The target is a YabP/YqfC family sporulation protein from Candidatus Onthousia, or possibly one domain of it. Its site consists of leucine- and isoleucine-rich strands and neighbouring loops, interspersed with charged residues.

Target sequence: MAYNYLRNFLDPIDFHIDIYDKKIHITNYLKILTLGSNKVIIKAKSCKITLEGRDFSLNKLADRELLILGRLDNLEIKYE

The binder is an antibody Fv, starting as: VH: EVQLVQSGAEVKKPGASVKVSCKASGYTFTRYDIYWVRQAPGQGLEWIGEIYIGFGVTNFNEKFKSRATLTVDTSTSTAYLELSSLRSEDTAVYYCARSGKRIYWGQGTLVTVSS VL: DIQMTQSPSSLSASVGDRVTITCKASQNIYILLAWFQQKPGKAPKGLIYSASTLQSGVPSRFSGSGSGTDFTLTISSLQPEDFATYYCQQFLGLTYTFGQGTKVEIK

Computed backbone of the complex, before any changes:
Amino acid sequence: MAYNYLRNFLDPIDFHIDIYDKKIHITNYLKILTLGSNKVIIKAKSCKITLEGRDFSLNKLADRELLILGRLDNLEIKYE
Amino acid sequence: EVQLVQSGAEVKKPGASVKVSCKASGYTFTRYDIYWVRQAPGQGLEWIGEIYIGFGVTNFNEKFKSRATLTVDTSTSTAYLELSSLRSEDTAVYYCARSGKRIYWGQGTLVTVSS
Amino acid sequence: DIQMTQSPSSLSASVGDRVTITCKASQNIYILLAWFQQKPGKAPKGLIYSASTLQSGVPSRFSGSGSGTDFTLTISSLQPEDFATYYCQQFLGLTYTFGQGTKVEIK
């Protein structure tokens, strides 16, 4: 029930980041500015996202979708 | 089937502006981005800029930033490139392309700038 | 801007030959690179994205490799329809630059 409600609440085109244990899933980003083993910087419509961590490796890179494996230590969101 | 159909060839004088259209079909127009590329005769490909249609955001190659305008009409699924203050070196074939896993290109629009 | 340098600028090959084209980036672009084919008077056609992933509908004789700054497009057995100009394009940052192109001609 709560799972279906959350799905109906979210707009499929919204930018979002799903953080799991050692996995980061980013959806509907606009640009990749940095894609390193300890830092990822991406641009979304209204903000710039900085991920800092350890052992980042790219699992999937697709249209507006990025799946990163690794340990996330810090997330910074800068609105325009 | 994804198609990008561009407007016809244009002949312009130096100092004028040109507006090239790119009509998209076969997919949800707002879910993908459009970017623009040009190719001068006998030359390689040059990236001009892009429009993130669903988000209403544009981004340009610095070379074109002051002269190029990218717009869309979502009711007709059409993207536009306008290039102002034309010079003879702007003579090129202009392409629109849809980004994504598979990139689809328009057929190209020849713009000739001559006196 | 990130400069993309292709080599060679042209090559001559026979049907059945293995063809290798390289692209070098002026800075680390990770795997953010695509390869395109263009025939005279035609729009470019996508071949490979993310450095090594073959686009749907592209023959398996095409392959891409590399990461960081050095990238390679390989055609394992050249066919008559493969005589074209090939371009790489990088997708890091704000401006998505192309290589200068490599013309593959029939010997």

All structures and changes in binding described here are predicted rather than measured. Numbering runs sequentially along each chain; binder residues are marked heavy or light, and all others belong to the target. Each round makes several swaps in the parent sequence, the best design so far.

Q: Light L92 rests against target I32 and L33, while heavy N59 grazes K31 and light S50 grazes L61. Should heavy N59G + light S50I + light L92N go forward in affinity maturation?

A: No; predicted binding falls sharply. No reliable arrangement of the complex emerges, but polar asparagine may be a poor partner for the hydrophobic I32 and L33.

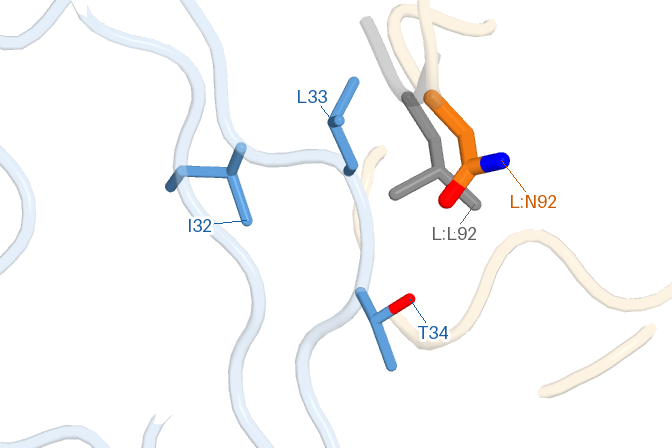
Light L92N beside target I32 and L33, with the old side chain gray, the new one orange and the target blue. In every panel, a dashed line is a polar contact in that particular model; the description keeps to bonds found in a majority of the models.

Q: Heavy Y52 lies against L30 and hydrogen-bonds to K31, light S50 skims L61, and light L92 meets I32 and L33. How does heavy Y52H + light S50R + light L92E stack up against the parent sequence?

A: Far behind in predicted binding. Its placement is uncertain; a smaller ring and a charge beside hydrophobic residues could both cost packing.

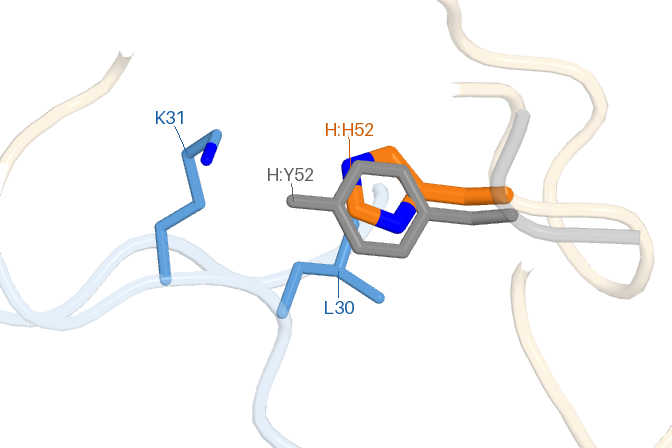
Heavy Y52H, overlaid on the parent's pose, near target L30 and K31.

Q: Heavy D33 forms a salt bridge with R64, heavy G100 brushes D63, light Y30 covers T34 through G36, and light L92 touches I32 and L33. With heavy D33G + heavy G100I + light Y30F + light L92I, would binding get stronger?

A: No, it is predicted to weaken greatly. The new contacts are unresolved, though glycine cannot supply the charge that paired with R64.

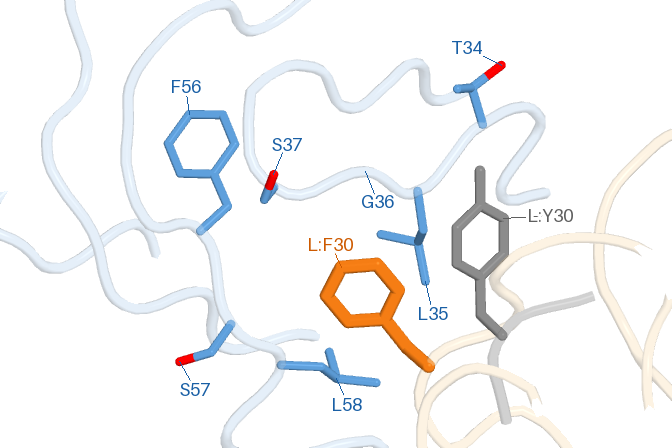
Light Y30F beside target T34, L35 and G36.

Q: Heavy D33 pairs with R64, heavy N59 and G100 skim K31 and D63 respectively, and light L92 meets I32 and L33. Should heavy D33F + heavy N59R + heavy G100Q + light L92M be adopted?

A: No; modelled binding suffers badly, with no dependable pose. Losing the salt bridge and bringing arginine near the positive K31 are both plausible causes.

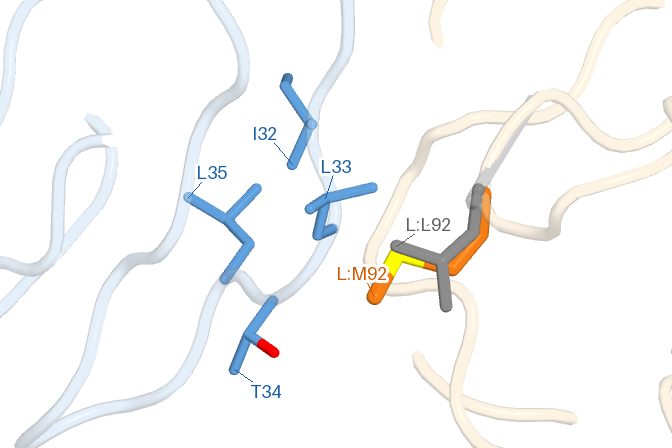
Light L92M, overlaid on the parent's pose, near target I32 through L35.

Q: Light G93 hydrogen-bonds through its backbone to K31 and I32. Heavy Y52 contacts L30 and K31, light Y30 covers T34 through G36, and light L32 touches I32. How does heavy Y52W + light Y30S + light L32A + light G93N compare?

A: Behind the parent sequence in predicted binding. The geometry is unclear, but serine and alanine probably give up packing, and replacing glycine may strain the bonded backbone.

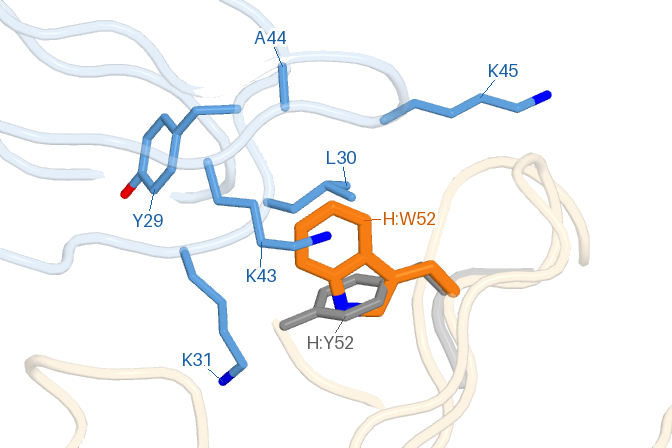
Heavy Y52W, overlaid on the parent's pose, near target L30, K31 and K45.

Q: Heavy E50 forms a salt bridge with K31, heavy R31 leans on I13, heavy G100 grazes D63, and light S50 grazes L61. Would heavy R31K + heavy E50R + heavy G100S + light S50Y tighten binding?

A: No, a large loss is predicted. The binder cannot be placed reliably; reversing the charge opposite K31 likely turns attraction into repulsion.

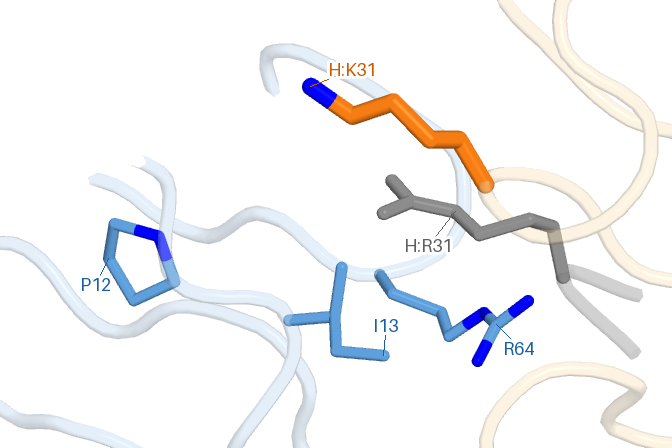
Heavy R31K beside target P12, I13 and R64.

Q: Heavy F55 nestles against L30, K45 and R64, and heavy Y32 brushes D63 and R64. Light Y30 covers T34 through G36, and light Y96 hydrogen-bonds to K31. Should heavy Y32E + heavy F55H + light Y30F + light Y96R go forward?

A: No; the set is expected to undermine binding. Its contacts are uncertain, but arginine may repel K31, and histidine offers L30 a less hydrophobic ring.

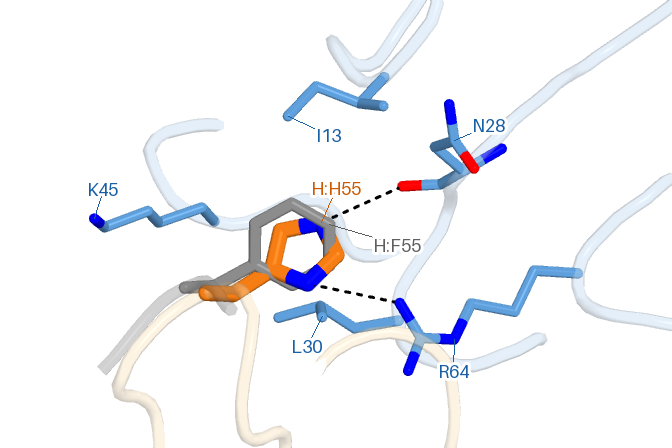
Heavy F55H beside target L30, K45 and R64.

Q: Heavy D33 pairs with R64, light Y30 spans T34 through G36, light I31 meets L58 and L61, and light L94 lies along K31. Where does heavy D33Q + light Y30S + light I31R + light L94D stand?

A: Behind the parent sequence in computed binding, with no settled pose. Neutralising the aspartate while making packing residues polar probably sacrifices both charge pairing and hydrophobic contact.

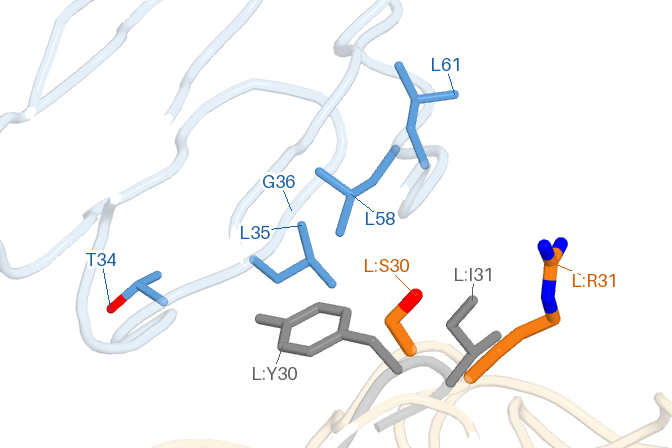
Light Y30S + light I31R beside target L35, L58 and L61.

Q: Heavy K101 touches A62 and makes a backbone hydrogen bond with D63, while heavy Y32 skims D63 and R64. Light Y30 covers T34 through G36, and light G93 bonds to K31 and I32. Would heavy Y32N + heavy K101R + light Y30D + light G93K strengthen binding?

A: No, it is expected to weaken severely. No trustworthy structure shows why, though losing the light Y30 ring and crowding light position 93 are reasonable suspects.

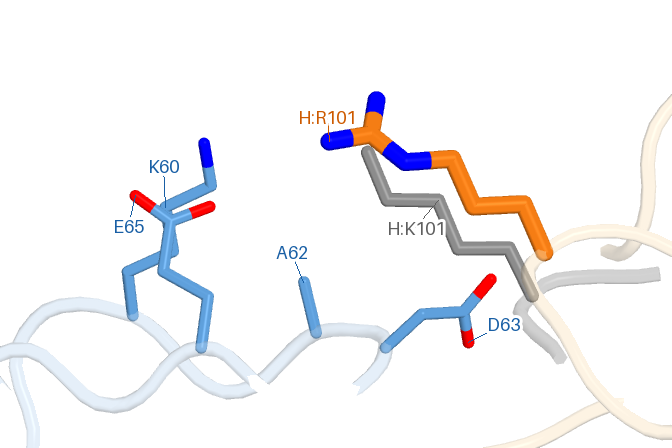
Heavy K101R, overlaid on the parent's pose, near target A62 and D63.

Q: Heavy R31 leans on I13, heavy G100 grazes D63, heavy R102 has no lasting target contact, and light L94 lies along K31. Should heavy R31K + heavy G100L + heavy R102E + light L94I be adopted?

A: Yes; predicted binding improves, and this becomes the parent sequence. Heavy L100 presses against R64, light I94 makes a backbone hydrogen bond with K31, heavy K31 only brushes R64, and heavy E102 still lacks a steady partner.

Elsewhere, heavy N59 bonds to K43, light Y30 reaches L58 and light L92 reaches L35, while heavy Y52 loses its hold on K31 and heavy F55 its backbone bond to K45. Leucine may help by covering the hydrocarbon stem of R64, but no swap is tested alone.

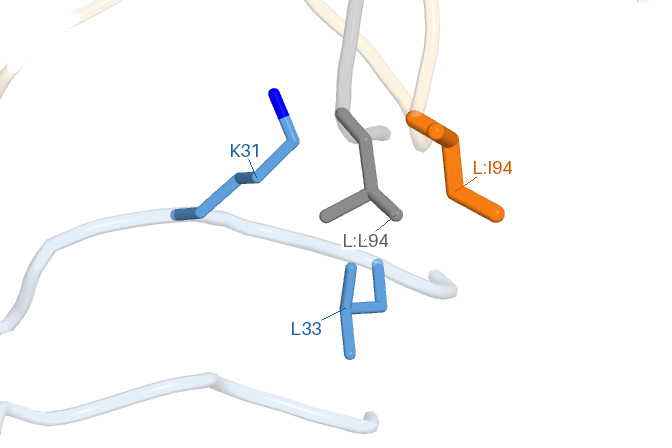
Light L94I beside target K31 and L33.

Q: Heavy N59 now contacts K31 and K43, light Y30 meets L35 and L58, light I31 has no steady partner, and light L92 touches I32 and L35. How does heavy N59Q + light Y30F + light I31L + light L92M stack up?

A: Far behind the new parent in predicted binding, and without a clear pose. These swaps are conservative, so exact shape or the tyrosine hydroxyl may matter; the contacts do not settle it.

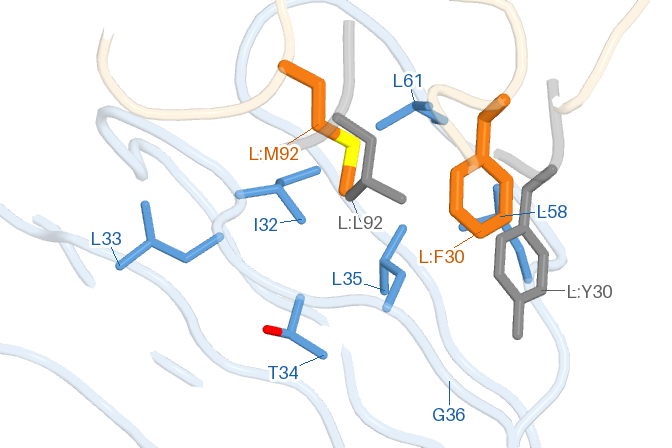
Light Y30F + light L92M beside target I32, L35 and L58.

Q: Heavy F55 sits against L30, K45 and R64, heavy L100 also covers R64, and light G93 bonds to K31 and I32. If the binder carried heavy F55D + heavy L100E + light G93M, would it bind more strongly?

A: No, modelled binding drops steeply, leaving the arrangement in doubt. Acids look attractive near lysine and arginine, but may not repay the lost packing, and the glycine swap could also hurt.

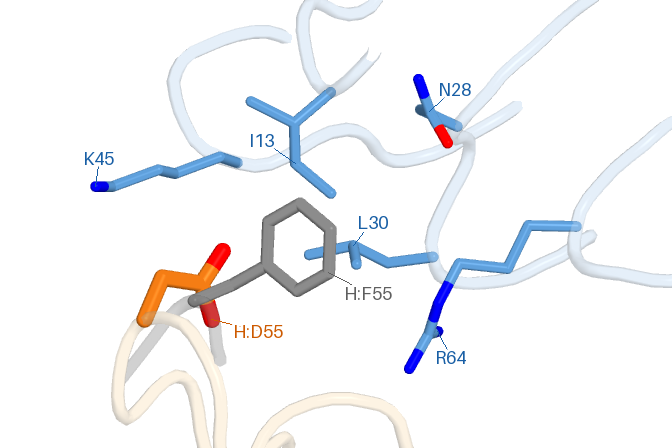
Heavy F55D, overlaid on the parent's pose, near target L30, K45 and R64.

Q: Heavy F55 and V57 share L30 and K45, heavy F55 and L100 share R64, and light Y30 meets L35 and L58. Should heavy F55Y + heavy V57A + heavy L100Q + light Y30V go forward?

A: No; predicted binding is much poorer. The interface is unresolved, but alanine, valine and glutamine plausibly thin the hydrophobic contact across both chains.

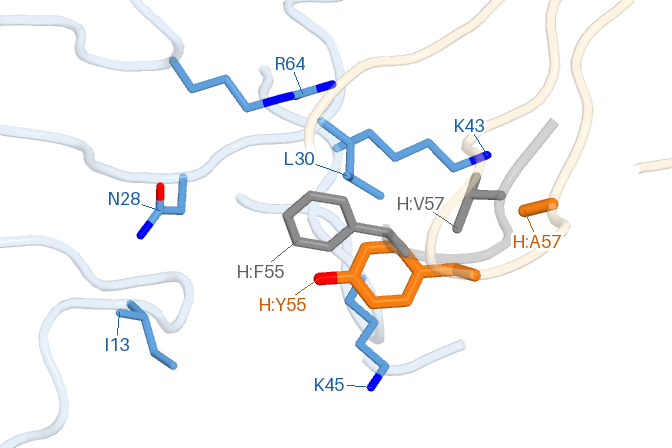
Heavy F55Y + heavy V57A beside target L30, K45 and R64.

Q: Light L92 touches I32 and L35, while light G93 and I94 make backbone hydrogen bonds to the strand carrying K31. How does light L92Y + light G93L + light I94V compare?

A: Far behind in computed binding, with no convincing pose. All the swaps lie in the light chain's third binding loop, suggesting that it has little room for added bulk against this strand.

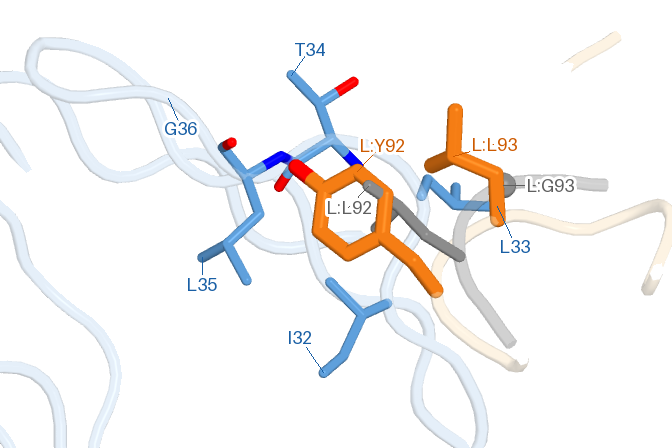
Light L92Y + light G93L, overlaid on the parent's pose, near target I32, L33 and L35.

Q: Heavy Y52 rests on L30, heavy F55 meets L30, K45 and R64, and heavy K101 now forms a salt bridge with D63. Would heavy Y52F + heavy F55Y + heavy K101R strengthen binding?

A: Yes, a large gain is predicted, and this becomes the parent sequence. Heavy F52 contacts both L30 and K31, heavy Y55 adds I13, and heavy R101 keeps the D63 bridge. Light Y30 leaves L35 for N59 and K60, bonding to the K60 backbone, while the hydrogen bonds from heavy N59 to K43 and light Y96 to K31 disappear.

Broader aromatic packing may explain the gain, though the credit belongs to the set. Heavy F55Y and heavy K101R each appear in earlier losing combinations, so their company evidently matters.

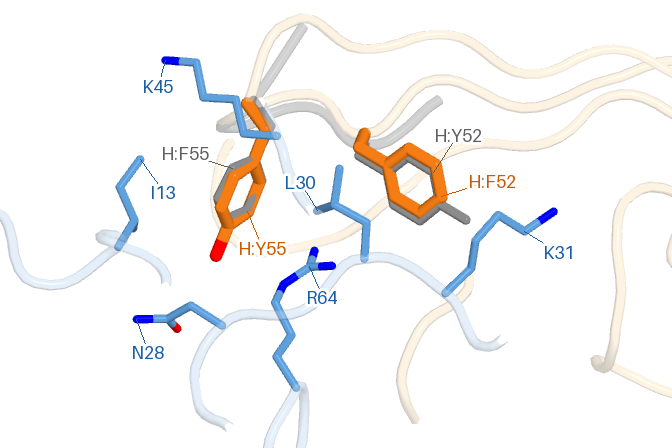
Heavy F55Y + heavy Y52F beside target I13, L30, K31, K45 and R64.

Q: Heavy G54 grazes I13, light I29 skims L35, light L32 brushes I32, and light L92 lies against I32 and L35. Should heavy G54N + light I29Q + light L32H + light L92I be adopted?

A: No; predicted binding falls heavily, and the binder shifts. Light I92 only skims L58 and N59, light H32 brushes K60 and L61, heavy N54 grazes R64, and light Q29 has no steady contact. Heavy Y55 also loses K45, suggesting that the disturbance spreads across the interface.

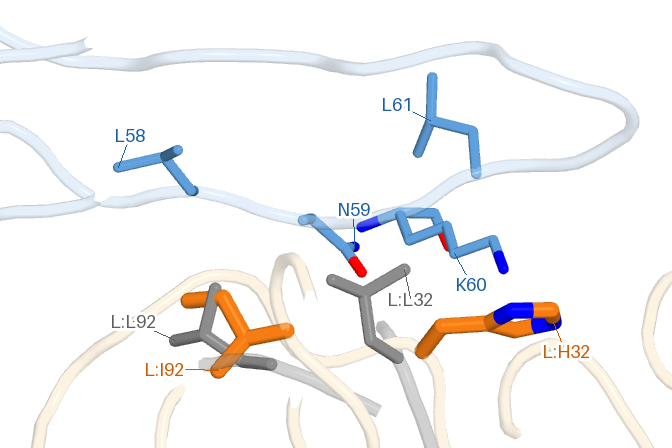
Light L92I + light L32H, with the old binder overlaid on the new pose, near target L58 through L61.

Q: Heavy E50 pairs with K31, and heavy Y55 contacts I13, L30, K45 and R64. Light Y30 covers L58 through K60, and light G93 bonds to K31 and I32. Where does heavy E50W + heavy Y55E + light Y30S + light G93F stand?

A: Far behind the parent sequence in predicted binding. No reliable complex emerges, probably because a salt bridge, aromatic packing and the close-fitting glycine all go at once.

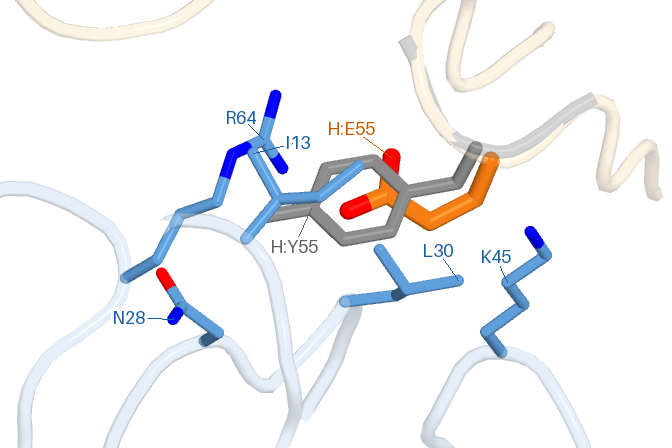
Heavy Y55E, overlaid on the parent's pose, near target I13, L30, K45 and R64.

The best design overall carries heavy R31K + Y52F + F55Y + G100L + K101R + R102E and light L94I. It is predicted to bind far better than the start, with a confidently modelled interface.

Final sequence: VH: EVQLVQSGAEVKKPGASVKVSCKASGYTFTKYDIYWVRQAPGQGLEWIGEIFIGYGVTNFNEKFKSRATLTVDTSTSTAYLELSSLRSEDTAVYYCARSLREIYWGQGTLVTVSS VL: DIQMTQSPSSLSASVGDRVTITCKASQNIYILLAWFQQKPGKAPKGLIYSASTLQSGVPSRFSGSGSGTDFTLTISSLQPEDFATYYCQQFLGITYTFGQGTKVEIK

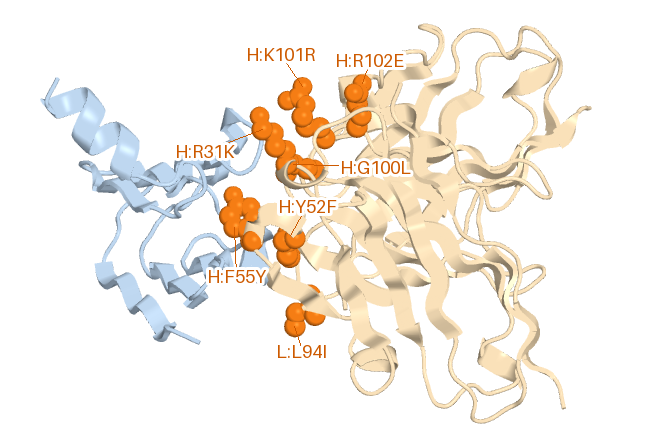
The final complex, with the target pale blue, the binder pale orange and side chains that differ from the start as orange spheres.

For this target, the predictions favor matched charges surrounded by close packing. Acidic heavy D33 and E50 pair with target R64 and K31, and basic heavy R101 pairs with D63. Aromatic heavy F52 and Y55, helped by heavy V57, cover L30 and the nearby lysines, while hydrophobic heavy L100 lies against D63 and R64.

On the other chain, they favor tyrosine at light 30 against L58 through K60, leucine at light 92 against I32 and L35, and glycine at light 93 for backbone bonding to K31 and I32. Light I94 and Y96 complete the surroundings of target K31.

They disfavor combinations that remove the salt bridges, shrink or charge the packing residues, or give light G93 a side chain. Because swaps always come in groups, these preferences for individual positions remain inferences.